The target was the DNA mismatch repair protein Vsr from the Terrabacteria group: MEEEIGNSWASSSGTRASMRSNRARDTKPELRLRSSLHREGLRFRVNARPVATLRRTADVLFTKHKVAVFVDGCYWHGCSTHRSIPSTNRDFWVSKIEGNKSRDRETDRLLVEHGWFVVRVWEHTPIDDAAALVRLGLEESKEERTARVLRADGR

The starting design was a 69-residue minibinder: MSRRLYEALQEVVDIAAHHDKLSKGDQRRLKYILVEKGGLPAAKADRVVEALVNGTRRERREALLLIKQ

Computed backbone of the complex, before any changes:
Amino acid sequence: MEEEIGNSWASSSGTRASMRSNRARDTKPELRLRSSLHREGLRFRVNARPVATLRRTADVLFTKHKVAVFVDGCYWHGCSTHRSIPSTNRDFWVSKIEGNKSRDRETDRLLVEHGWFVVRVWEHTPIDDAAALVRLGLEESKEERTARVLRADGR
Amino acid sequence: MSRRLYEALQEVVDIAAHHDKLSKGDQRRLKYILVEKGGLPAAKADRVVEALVNGTRRERREALLLIKQ
């Protein structure tokens, strides 16, 4: 019952999981962003693959707009300010972080090749700023798709 | 807006989020990114940087969305 968050979060009443799971007060930054986007009237899927054949899951997915949103944790994705590399086994952790960055770049490239617009924000980004970037991405994706259609029609 | 401008905007938001306070040097760096990497007119870049430095949450959001105009 309380585990329906990812399945119909944005497509039904839009607040089902939040209303039923209000006791989950240790919210991840992605949950705060989703709440903000929902409050603005946006509808989206969560933890979904933009391309079914690619093993890449977006934190927030706007299927209509073809926008995929990723919320990157500062520690694991090498944030320049908040990264703290443990002194124990440092080479392992440096390699792990660099691997994550490489995978992020590959993900972005693959999704763009499949017609997706990628929005990537840090977990420490203020929620209102992150939401603004998402909204700008939705509009930019729409403008890019419209421009391609007009050029293909010879206009 | 262009993808290059969107990416520049994302970069300046990330930089601003990483600092408790933005020095004048930081502000010049943000403007450089918006103008030179993003192609944003200098007057609009000044408004975005001002909002990131001194703006409320609402003012920052409005400045970021103003870029399309």

The site on Vsr spanned a helix running from about D128 to E144, strand residues including F117, R120 and W122, and loops carrying C79, T81 and H124. The helix offered both hydrophobic surface, at A132, L133 and L136, and acidic side chains. The binder's first helix reached across all three parts of the site, while its fourth helix lay along the target helix. All structures and binding effects described here were computed, and none has been checked by experiment.

## Trial 1: H18Y

Binder H18, in the first helix, rested against target C79, T81 and H124 and formed a hydrogen bond with H124. With tyrosine in its place, the design ranked far lower than the start. The variant could not be placed reliably on the target, which suggests that the larger ring was a poor fit among these loops.

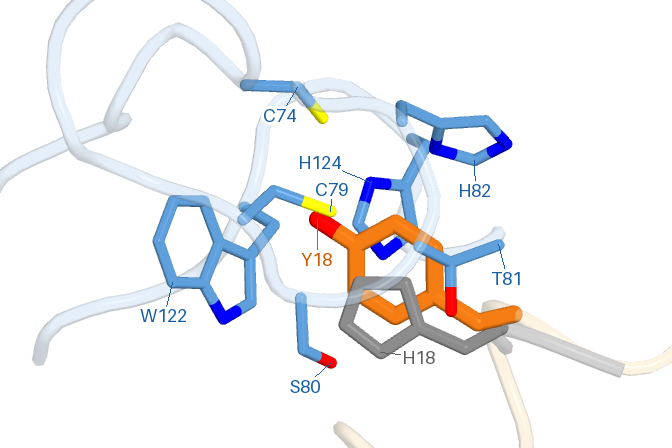
H18Y is laid onto the earlier design's pose near target C79, T81 and H124, with the old side chain gray, the new one orange and target residues blue. Here and below, any dashes link polar atoms that lie close in one sampled model; the text goes by what most predictions agree on, which may be fewer bonds.

## Trial 2: R60L

In the binder's fourth helix, R60 formed a salt bridge with target D129. The calculation strongly disfavored R60L and gave no dependable binding geometry. Leucine cannot pair with a carboxylate, so the mutation probably left D129 beside the interface without a compensating charge.

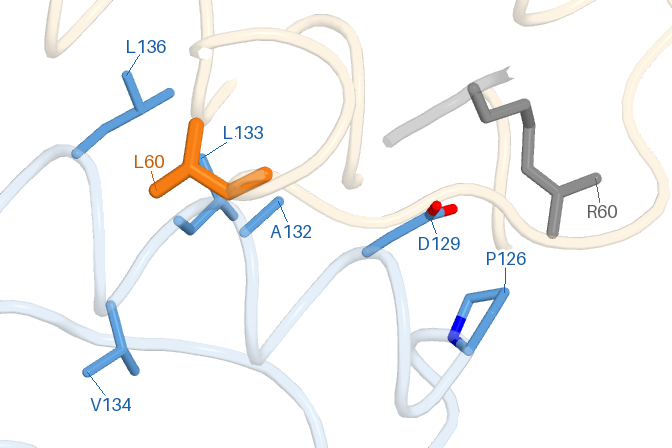
R60L is overlaid on the earlier design's pose, with target D129, A132 and L133 nearby.

## Trial 3: M1K

The binder's N-terminal M1 touched target L136, and its backbone hydrogen-bonded to E143. M1K came out about level, so the starting design remained the current lead. The lysine made no stable contact, and binder L9 lost its contact with target L133. However, binder S2 gained a hydrogen bond to target E140, and binder K68 gained salt bridges to E140 and E143. These gains and losses may have cancelled.

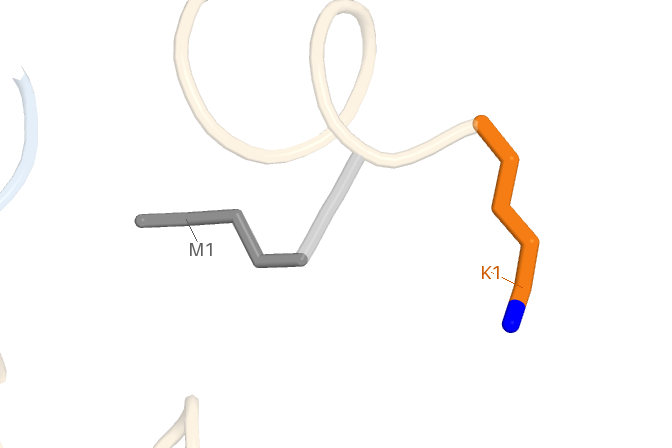
M1K is shown with the old binder laid onto the new pose and no target residue close enough to draw.

## Trial 4: R57P

Binder R57, in the fourth helix, lay against target D128 and formed a salt bridge with it. The proline variant was expected to be a much stronger binder and became the current lead. P57 still touched D128, without the charge pairing. Elsewhere, binder Q10 gained a contact with target L133 while L9 lost one. These contacts do not readily explain so large a gain. Proline often suits the first turn of a helix, and it may have steadied the backbone here.

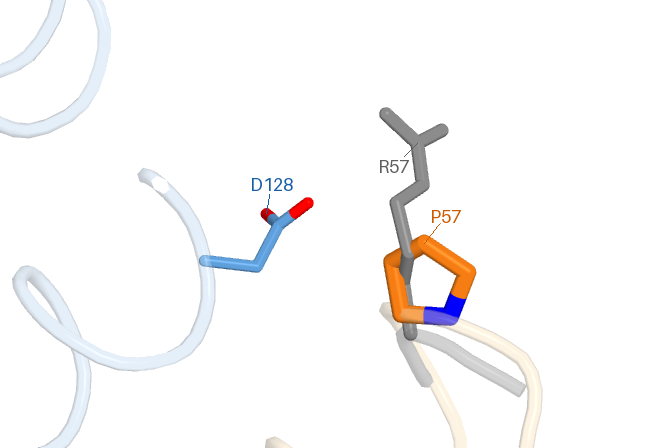
R57P is shown beside target D128.

## Trial 5: H18M

In the current lead, binder H18 still met target C79, T81 and H124, with its hydrogen bond to H124. Changing it to methionine put the design far behind in the prediction. M18 only grazed S80, T81 and H124, and the binder shifted, losing the contacts of its Q10 with target L133 and its V13 with D129, along with the hydrogen bond from its D14 to W122. In this background, histidine appeared to help hold the first helix in position.

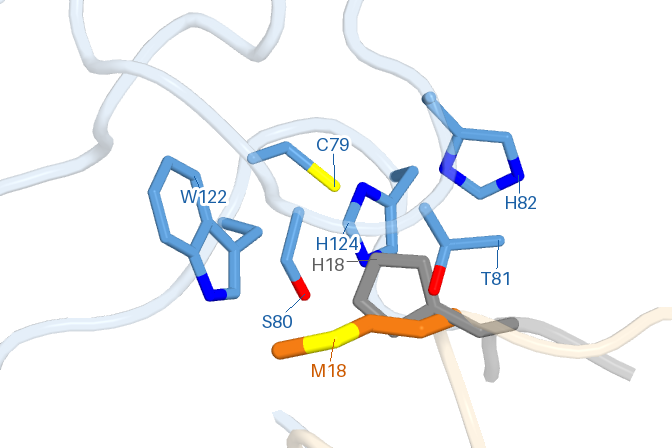
H18M is shown among target C79, S80, T81 and H124.

## Trial 6: D14V

Binder D14, one turn before H18, leaned on target W122 and hydrogen-bonded to both W122 and H124. D14V ranked far below the current lead, and its placement on the target was uncertain. A valine side chain cannot accept hydrogen bonds, so the loss of these polar links was a likely cause.

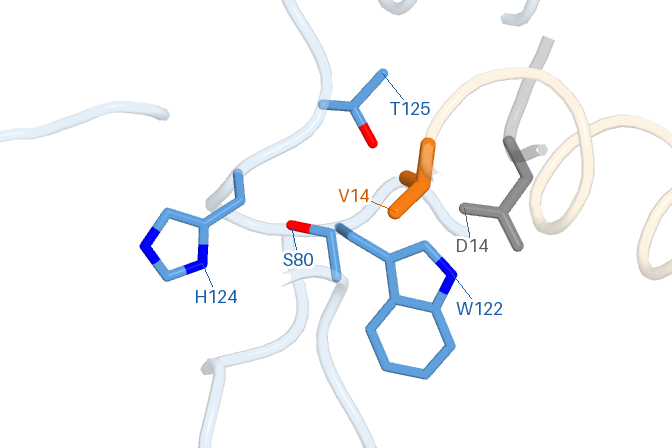
D14V is shown with target S80, W122, H124 and T125.

## Trial 7: Q10R

From the middle of the first helix, binder Q10 hydrogen-bonded to the backbone of target R120 and touched L133. Arginine at this position was expected to give a much weaker binder. R10 kept the backbone hydrogen bond but lay against R120 instead of L133. Binder Y6 also traded its contact with target G137 for V119, and the M1 backbone gained a hydrogen bond to target E140. Bringing two positive side chains together, and disturbing the fit nearby, may have outweighed those gains.

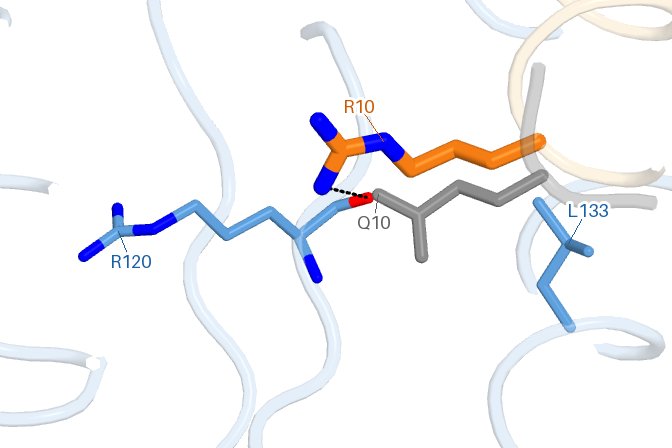
Q10R is shown with target R120 and L133.

## Trial 8: L64V

Binder L64, in the fourth helix, sat against target A132. Shortening it to valine was heavily disfavored by the calculation, and no trustworthy bound arrangement emerged. Valine may have been too short to reach the small alanine, and its branching next to the backbone also suits a helix less well.

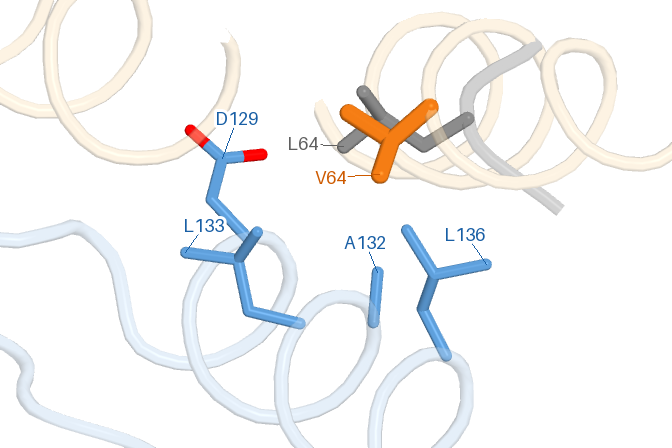
L64V is shown near target D129, A132, L133 and L136.

## Trial 9: H18Q

This mutation put glutamine in place of binder H18, whose ring touched target C79, T81 and H124 and hydrogen-bonded to H124. The variant ranked lower than the current lead. Q18 hydrogen-bonded to S80 and met T81 through both close contact and a backbone hydrogen bond, but no longer engaged C79 or H124. Binder R3 gained a backbone hydrogen bond to target E140, while V13 lost contact with target D129. The amide seemed to replace only part of what the ring had supplied.

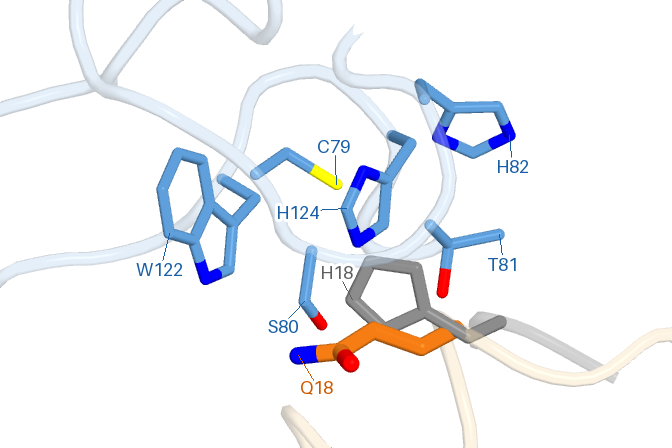
H18Q is shown among target C79, S80, T81 and H124.

## Trial 10: K68A

Near the binder's C-terminus, K68 lay along target L136 and E139. K68A came out ahead in the prediction and joined R57P in the current lead. The alanine only brushed L136, so new contacts did not explain the gain. In the preceding lead the lysine had formed no steady salt bridge, and a small, helix-favoring residue may have been less costly than a long, flexible one.

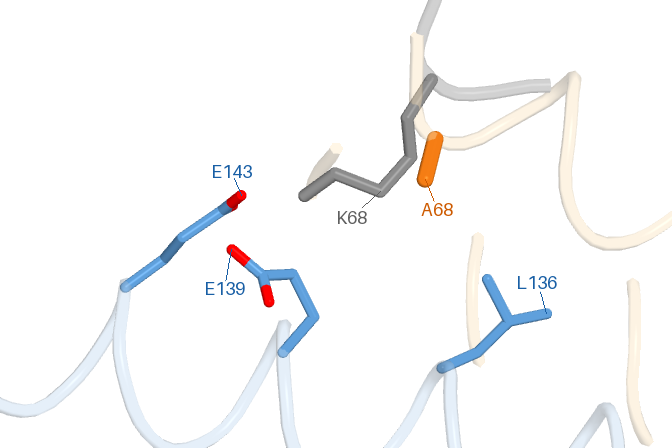
K68A is shown with target L136, E139 and E143.

## Trial 11: A17I

Binder A17, in the first helix, made only glancing contact with the target loop at H124, T125 and P126. The isoleucine variant ranked far lower, with no well-defined position on the target. Light contact need not mean spare room: the bulky, branched side chain probably crowded the loop.

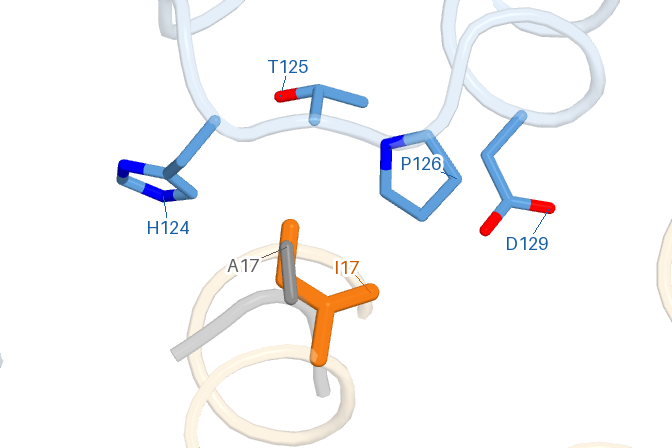
A17I is shown beside target H124, T125, P126 and D129.

## Trial 12: L9A

Binder L9, also in the first helix, only skimmed target L133 and L136. The calculation favored L9A, which was carried forward with R57P and K68A. A9 touched the same residues just as lightly, and the changes lay elsewhere. Binder R61 settled against target D128 in a salt bridge and was no longer close to the like charge of R135, while binder Y6 lost its hydrogen bond to the backbone of target L133. Removing bulk may have let the binder seat itself with better charge pairing.

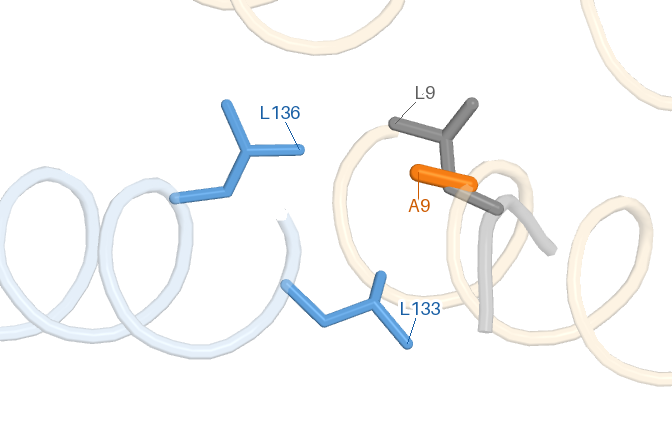
L9A is shown with target L133 and L136.

## Trial 13: Y6R

The ring of binder Y6 nestled between target F117 on the strand and L133, L136 and G137 on the helix. Y6R fell far behind the current lead in the prediction. R6 touched L136 and formed a salt bridge with E140 but left the rest of the patch. Binder A68 gained a contact with target E139, whereas R3 lost its links to target F117, E140 and E144. The new charge pair apparently could not repay the loss of the aromatic ring and of the neighboring arginine's contacts.

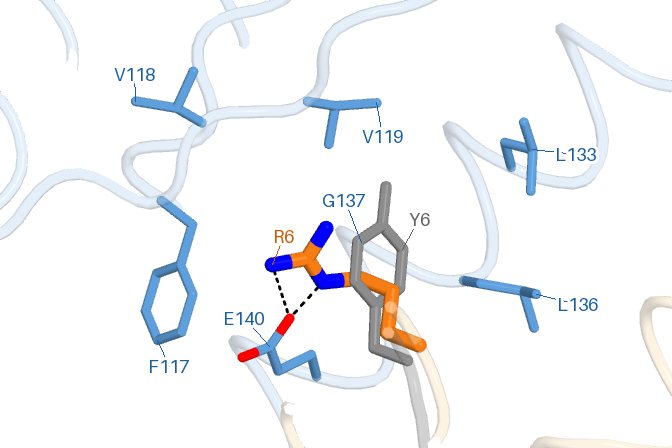
Y6R is shown among target F117, L133, L136, G137 and E140.

## Trial 14: M1W

In the current lead, binder M1 touched target L136 and E140, and its backbone hydrogen-bonded to E143. With tryptophan there, the design was expected to be a much weaker binder. W1 contacted L136, E140 and E143 and hydrogen-bonded to E140, but the backbone bond to E143 was gone. The contacts alone do not account for the size of the drop, although a rigid ring might have shielded these acidic residues from water at a cost.

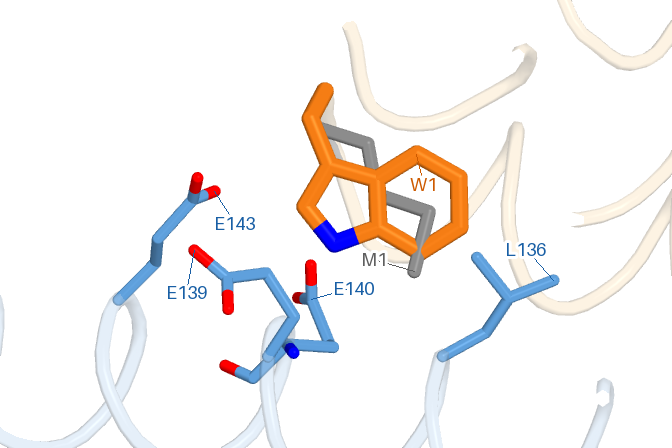
M1W is shown with target L136, E139, E140 and E143.

## Trial 15: H18M

Methionine again replaced binder H18, which now touched target W122 as well as C79, T81 and its hydrogen-bond partner H124. The variant ranked about the same as the current lead and was not kept. M18 rested on T81 alone, but the rest of the interface held. The same mutation had fared far worse before K68A and L9A were present, so those changes together may have made the binder less dependent on histidine for its position.

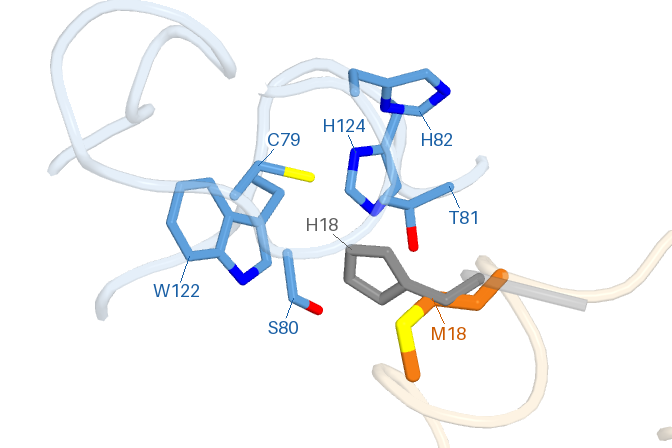
H18M is shown near target C79, T81, W122 and H124.

## Trial 16: V53A

Binder V53, in the third helix, had no persistent contact with the target. V53A left the ranking essentially unchanged, and the current lead was retained. Alanine made no lasting contact either, consistent with a position that contributed little to the interface.

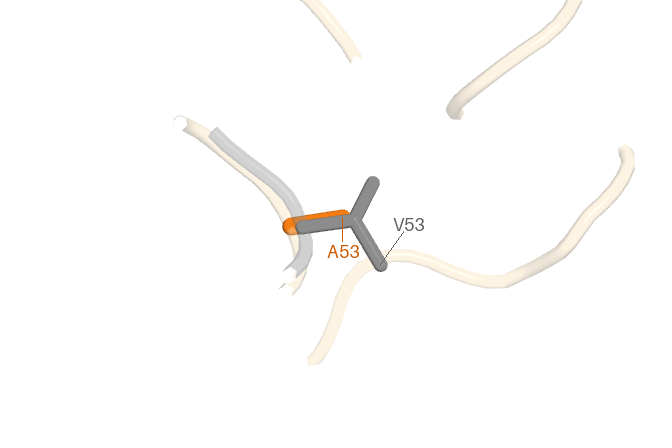
V53A is shown with no target residue near enough to draw.

## The best design and what the target favors

The best design carried L9A, R57P and K68A and ranked far higher than the start: MSRRLYEAAQEVVDIAAHHDKLSKGDQRRLKYILVEKGGLPAAKADRVVEALVNGTPRERREALLLIAQ

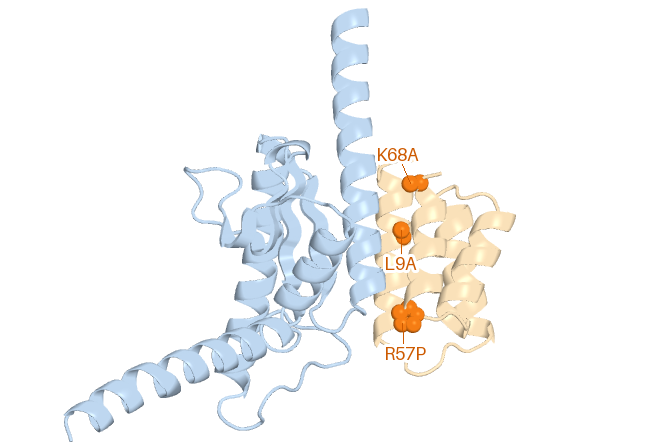
The whole final complex is shown with the target pale blue, the binder pale orange and the side chains that differ from the start as orange spheres.

In the binder's first helix, the predictions favored aromatic Y6 on the hydrophobic patch of target F117, L133, L136 and G137, flanked by binder R3 pairing with target E144 and V13 touching target L133. They preferred neutral Q10 beside target R120 and a small residue at binder position 17. Binder D14 was favored over valine, although its hydrogen bonds were not a steady feature of the final model. At the target's loops, no replacement improved on binder H18, and methionine matched it only in the later background.

In the fourth helix, the predictions favored positive R60 and R61 opposite target D129 and D128, and leucine at position 64 against target A132, with binder L65 alongside. Proline at 57 and alanine at 68 outranked long, charged residues, just as alanine outranked leucine at position 9 in the first helix.

The changes to avoid, by the same predictions, were added bulk at binder positions 1, 17 and 18, arginine at 6 or 10, hydrophobic replacements for D14 or R60, and shortening L64 to valine.